Researcher: The target is an archaeal toxin of the type II PemK/MazF family: MADEPAFERGHVIWHDGLFKTTARPWFVLSDDGHPFHGEEYLVAGVTTTQRPDAIELSETGWVVGGLPEPSYVSPWFVTTLKHADIDQGIGMVTDDLSATVCETVRTYLS

The starting nanobody, numbered sequentially rather than by an antibody scheme, is: QVQLVETGGGLVQPGGSLRLSCTASGFNIRYFLLTWYRQAPGKQRELVAVINSKGGSTNYTDSVRGRFTISRDNTKNMVYLQMNSLKPEDTAVYYCNVGPGASWGQGTQVTVSS

Structure prediction before any mutation:
Amino acid sequence: MADEPAFERGHVIWHDGLFKTTARPWFVLSDDGHPFHGEEYLVAGVTTTQRPDAIELSETGWVVGGLPEPSYVSPWFVTTLKHADIDQGIGMVTDDLSATVCETVRTYLS
Amino acid sequence: QVQLVETGGGLVQPGGSLRLSCTASGFNIRYFLLTWYRQAPGKQRELVAVINSKGGSTNYTDSVRGRFTISRDNTKNMVYLQMNSLKPEDTAVYYCNVGPGASWGQGTQVTVSS
């Protein structure tokens, strides 16, 4: 852990899901303003199910990396993940897409 | 500017070897799962090899297992594919990427011809 870099807002990562079936992707919402940055992260779930108000991770939205299926961020599905439970990063998205995701999450909390 | 640039392709005889390099710029590969894919003319792009972010775990498609080796150098921001015992069926454009990838560079052409 101490010898690994902290994940950054806009990274998409693999983590074993809460349902114990397969690793599932998560979108990193938090940055170095998080009091436990590098150890824990606020994240939003990513799914292949297209739902109203979900935010598409389009081909042009990826700076690098991607997912094998069309995928969507669920901005209402927010949790904390520990760094130790994250397998690895699989991509990162544009600043514009990150801002859209984060702003949408914020509107659900205000 | 974020880029992945593949080099090291060429024309080689069956049984020969090539080492492909992938240079990343504008981002740090150490966070990420890295992959090599290839695409032969008229075929879909296929996964060839994968290496985890720490470098300790690798996997390969069956047709290249034992002949190809993926490696990474996080300090140089590079990923490699050592290809030995090359066969005509390995002829393709080879691409590196992060994970499954969404967009693709130019790749590097590997041609194995007698």

How does it sit?

Modeller: All structures and binding outcomes here are computed predictions, not measurements. The binder's CDR1 lies against target P5 to F7, H11 and Q88 to M92, with Y31 and L33 making backbone hydrogen bonds to target G89. CDR2 reaches target Q88 and E4, while CDR3 follows target W62 to P68.

Researcher: What about G to K at position 101 and A to V at 102?

Modeller: The modelled interaction gets weaker. Binder K101 touches target G66, but V102 loses alanine's contact with target W62 and its backbone bond to G65. Branching may fit poorly there.

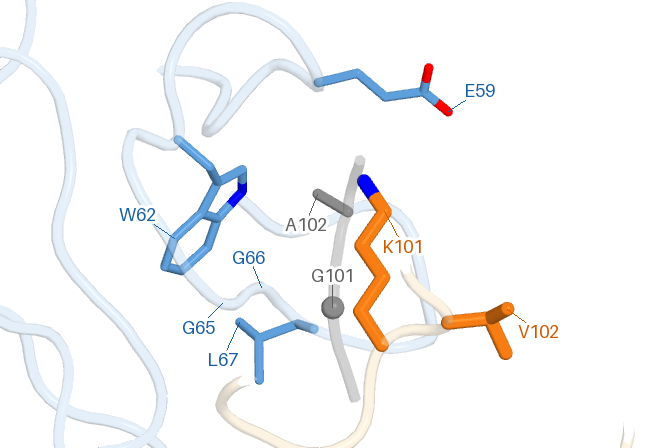
G to K at 101 and A to V at 102 near target W62, G65 and G66, with old side chains gray, new ones orange and target residues blue. These views use one predicted model apiece and draw its polar contacts as dashes; some don't hold up in repeat predictions, and the text doesn't count them.

Researcher: And N to R at position 97, V to A at 98 and G to L at 101?

Modeller: That comes out far behind in the prediction, with no reliable placement. Binder V98 originally rests against target V64, G65 and I90, so shrinking it may matter, but the cause is unresolved.

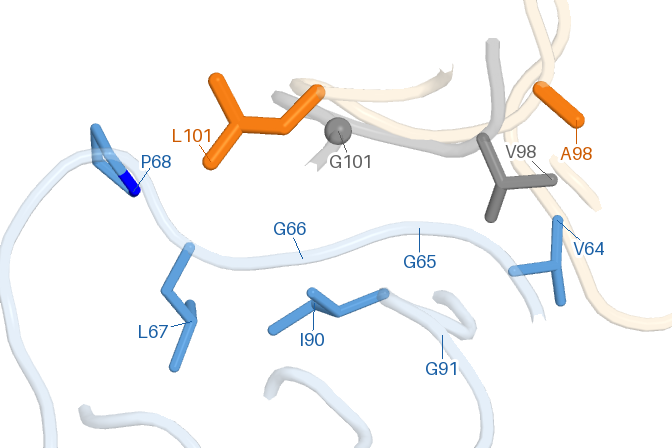
G to L at 101 and V to A at 98 near target V64 to P68 and I90.

Researcher: In CDR1, R to K at position 30, Y to G at 31 and F to Y at 32?

Modeller: It is predicted to bind more weakly. Binder G31 keeps the backbone bond but gives up tyrosine's contacts with target P5 to E8 and H11. That probably outweighs Y32's new hydrogen bond to target H11 and K30's contact with E4.

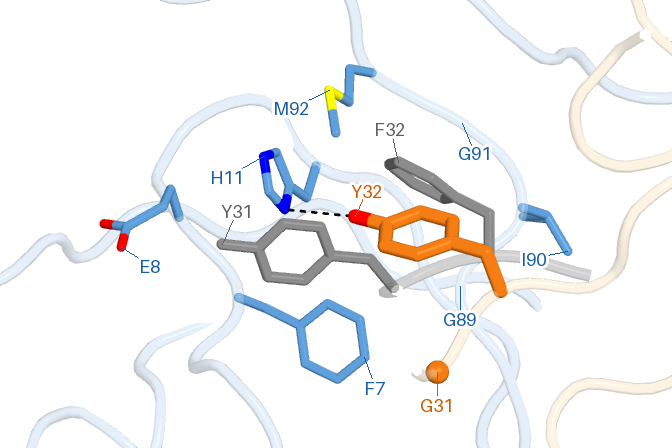
F to Y at 32 and Y to G at 31 near target F7, E8 and H11.

Researcher: The same swaps at 30 and 32, with S to W at position 53?

Modeller: The modelled interaction gets much weaker, and no trustworthy pose emerges. Binder S53 bonds to target Q88 through the backbone, and tryptophan might crowd that close approach.

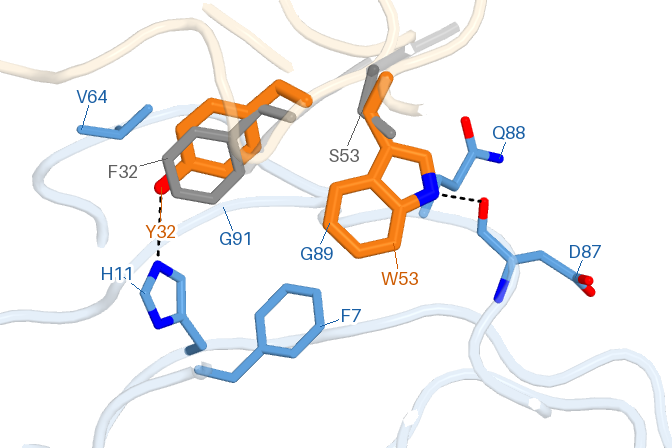
F to Y at 32 and S to W at 53 near target H11 and Q88.

Researcher: Y to L at position 31 and S to A at 53?

Modeller: This comes out ahead in the prediction and becomes the running best. Binder L31 loses target E8 and H11 but reaches E4 and H83, keeping P5 to F7. Leucine plausibly suits that largely nonpolar patch. Binder A53 preserves the bond to target Q88, which needs no serine hydroxyl.

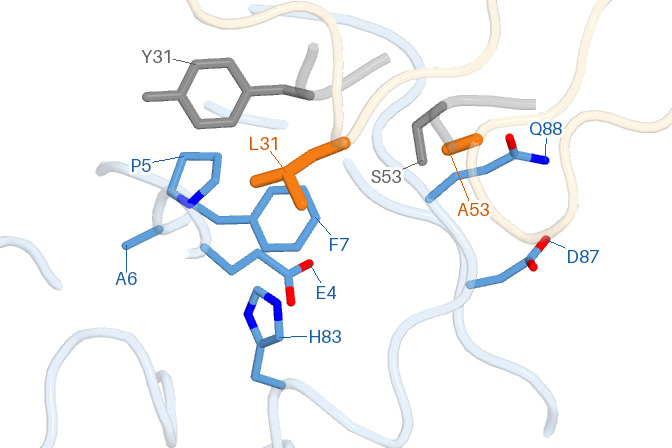
Y to L at 31 and S to A at 53 near target P5, F7, H83 and Q88.

Researcher: From there, G to N at position 99 and G to H at 101?

Modeller: The modelled interaction weakens. Binder N99 bonds to target G66 and H101 touches G65 and G66, but binder P100 slips off target G66 and L67. The glycines may let CDR3 settle into place.

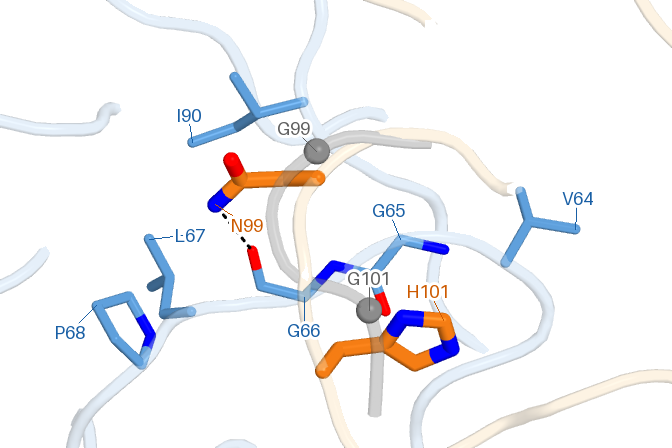
G to H at 101 and G to N at 99 near target G65 to L67.

Researcher: F to L at position 27 and P to L at 100?

Modeller: The prediction is essentially unchanged, so the running best stays. Binder L27 only grazes target M92. L100, which unlike proline has an amide hydrogen, gains a backbone bond to target G66 but loses L67. These effects may cancel.

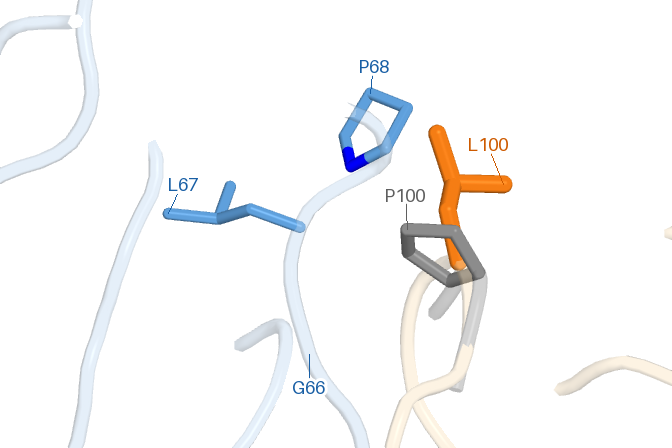
P to L at 100 beside target G66 to P68.

Researcher: F to L at position 27, L to V at 31 and F to Y at 32?

Modeller: Predicted binding is far weaker. The shorter binder V31 misses target A6 and H83, and both L27 and Y32 lose their hold on target M92. Thinner packing may be responsible, despite Y32's bond to target H11.

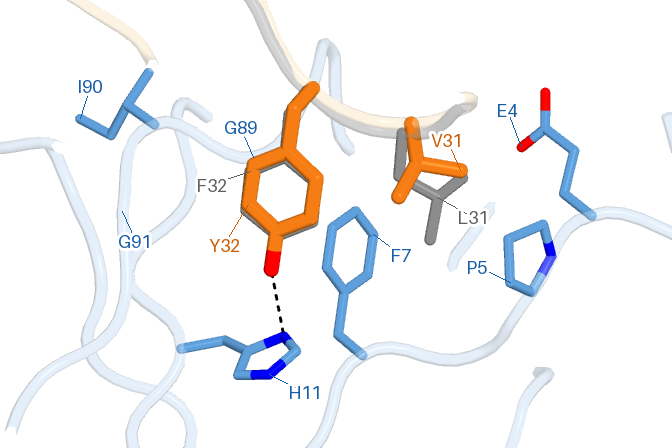
L to V at 31 and F to Y at 32 near target P5, F7 and H11.

Researcher: A to V at position 53, G to I at 99 and P to D at 100?

Modeller: It falls behind in the prediction. Binder V53 and I99 add contacts with target Q88, G65 and G66, but D100 leaves target L67 and P68, whose nonpolar side chains probably suit a charge poorly.

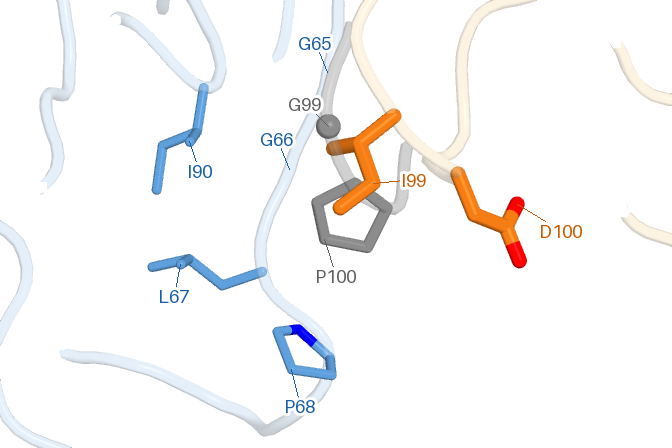
P to D at 100 and G to I at 99 near target G65 to P68.

Researcher: N to S at position 28, G to Q at 99 and A to L at 102?

Modeller: The modelled interaction is much weaker. Binder Q99 gains bonds to target G66 and I90, yet S28 drifts from target P5, and L102 trades target W62 and the G65 bond for E59. As with valine, bulk at 102 seems disruptive.

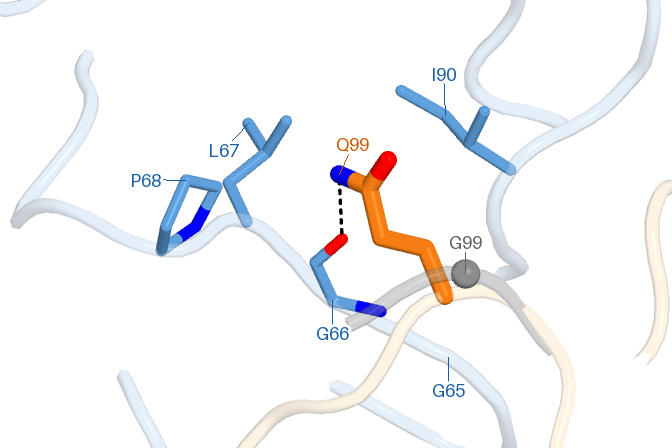
G to Q at 99 near target G66 and I90.

Researcher: R to S at position 30, L to M at 33 and P to Y at 100?

Modeller: This is predicted to bind more tightly and is the new running best. Binder M33 adds a backbone hydrogen bond with target Q88, and Y100 lies against target L67 and P68, a plausible surface for a ring. Binder S30 scarcely reaches target P5. No swap can be credited alone.

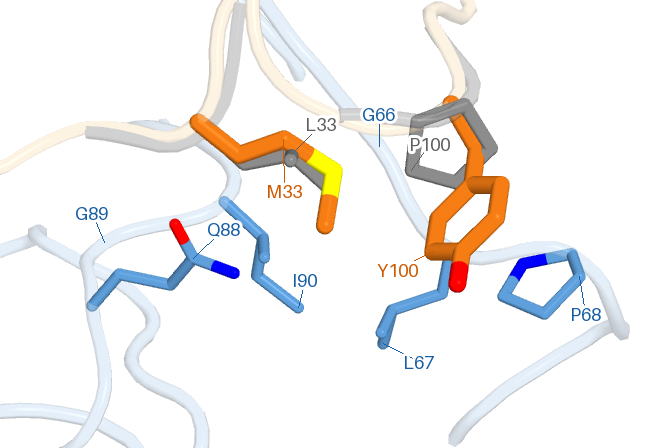
P to Y at 100 and L to M at 33 near target L67, P68 and Q88.

Researcher: L to Y at position 31, N to F at 52 and Y to S at 100?

Modeller: The design comes out behind in the prediction. Binder F52 cannot replace asparagine's hydrogen bond to target Q88, and binder M33 loses its bond there too, which may explain the drop. Binder Y31 loses target A6, while S100 still touches L67 and P68.

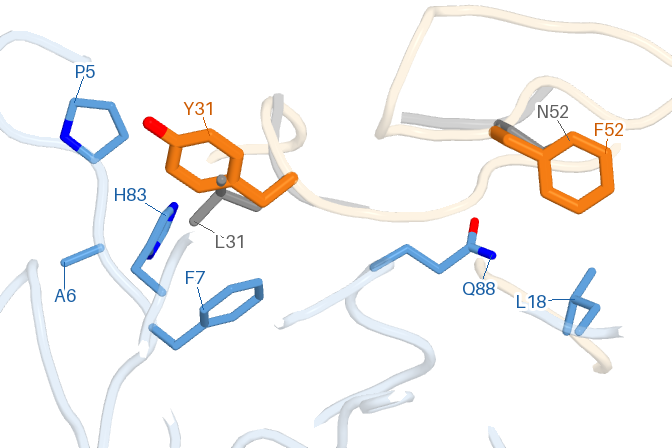
L to Y at 31 and N to F at 52 near target F7, H83 and Q88.

Researcher: F to V at position 32 and G to K at 101?

Modeller: It is predicted to bind far more weakly. Phenylalanine spans target H11, G89, G91 and M92, whereas binder V32 reaches only G89. Binder K101's new salt bridge to target E59 apparently cannot compensate.

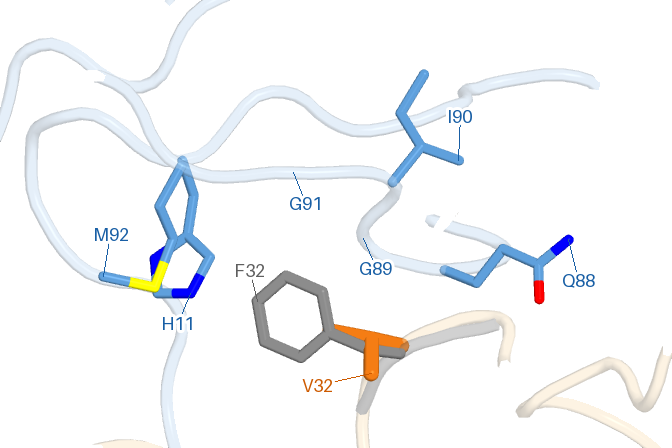
F to V at 32 near target H11 and G89 to M92.

Researcher: L to G at position 34, G to D at 55 and A to S at 102?

Modeller: The modelled interaction gets stronger, making this the running best. Binder S102 stays small and keeps target W62 and the G65 bond, while G34 and D55 make no lasting contact. Binder N52 switches its bond from target Q88 to D87. The contacts don't clearly explain the gain.

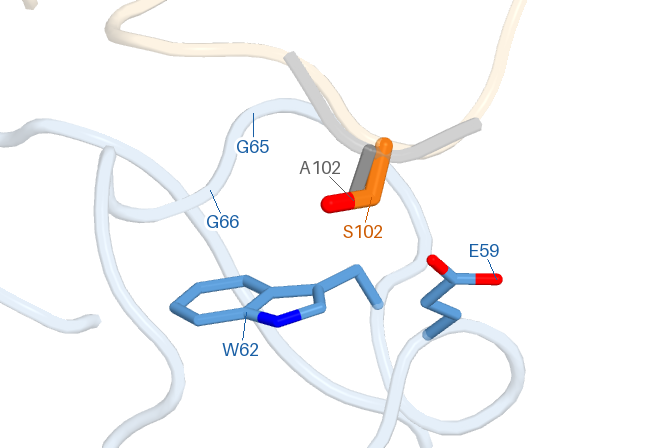
A to S at 102 beside target W62 and G65.

Researcher: In CDR2, N to S at position 52, A to H at 53 and K to A at 54?

Modeller: That lands far behind in the prediction. In the running best, binder K54 forms a salt bridge with target D16 and bonds to the backbone of A84 and I86. Alanine loses these, and binder S52 drops the target D87 bond. Binder H53's added contact with target Q88 seems little recompense.

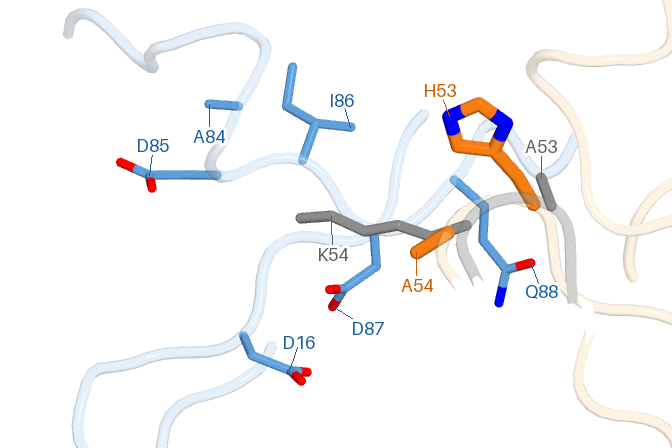
K to A at 54 and A to H at 53 near target D16, I86 and Q88.

Researcher: K to L at position 54 and S to Y at 103?

Modeller: Predicted binding is much weaker. Binder L54 still touches target D87 but loses lysine's polar links, suggesting that the charged tip matters. Binder Y103 also forfeits serine's bond to the target V63 backbone.

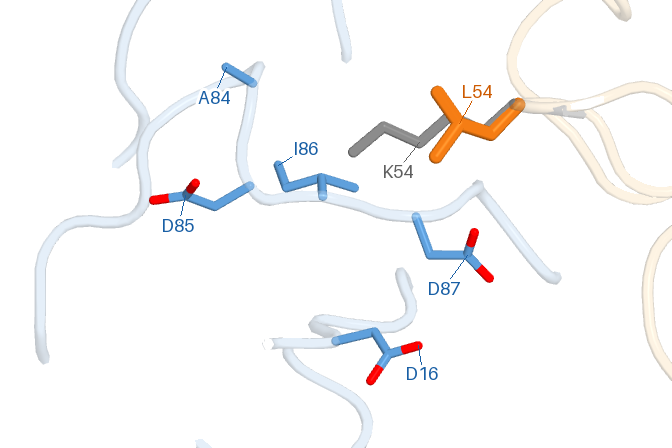
K to L at 54 near target D16, A84, I86 and D87.

Researcher: N to Y at position 52, G to T at 99 and Y to I at 100?

Modeller: The modelled interaction weakens sharply. Binder Y52 loses the target D87 bond and I100 loses target L67, though T99 bonds to target I90. Binder M33's backbone bonds to target Q88 and G89 vanish too, suggesting a loosened strand pairing.

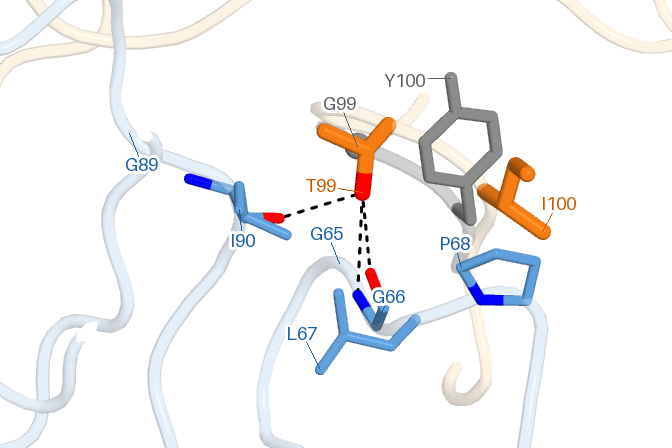
Y to I at 100 and G to T at 99 near target L67, P68 and I90.

Researcher: Which design is best overall?

Modeller: The one completed by the swaps at 34, 55 and 102, far ahead of the start in the prediction and with a confidently modelled interface: QVQLVETGGGLVQPGGSLRLSCTASGFNISLFMGTWYRQAPGKQRELVAVINAKDGSTNYTDSVRGRFTISRDNTKNMVYLQMNSLKPEDTAVYYCNVGYGSSWGQGTQVTVSS

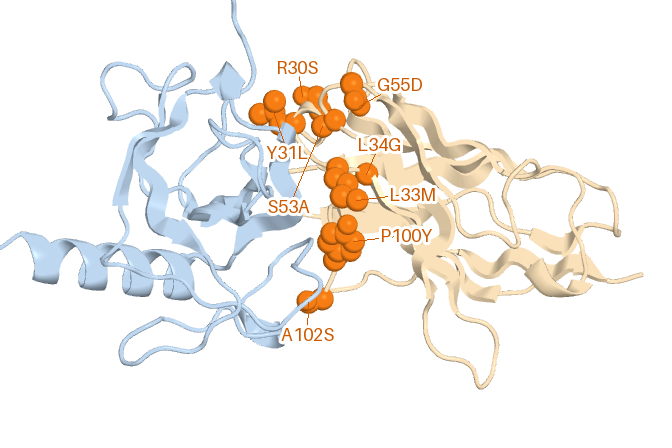
The final complex, target pale blue and binder pale orange, with side chains that differ from the start as orange spheres.

Researcher: What does this target want from a binder?

Modeller: The predictions favor backbone pairing along two target stretches, Q88 to G89 and V63 to G66. In the binder's CDR1, they favor leucine at 31 against target P5 to F7, phenylalanine at 32 beside H11, and methionine at 33. In CDR2, they favor asparagine at 52, a small residue at 53 and lysine at 54 facing target D16. In CDR3, they favor valine at 98, tyrosine at 100 on target L67 and P68, and serines at 102 and 103.

They disfavor designs that shrink binder 31 or 32, put a ring at 52, remove the charge at 54, enlarge the glycines at 99 and 101, or put valine or leucine at 102. Because the swaps come in groups, each preference is an inference.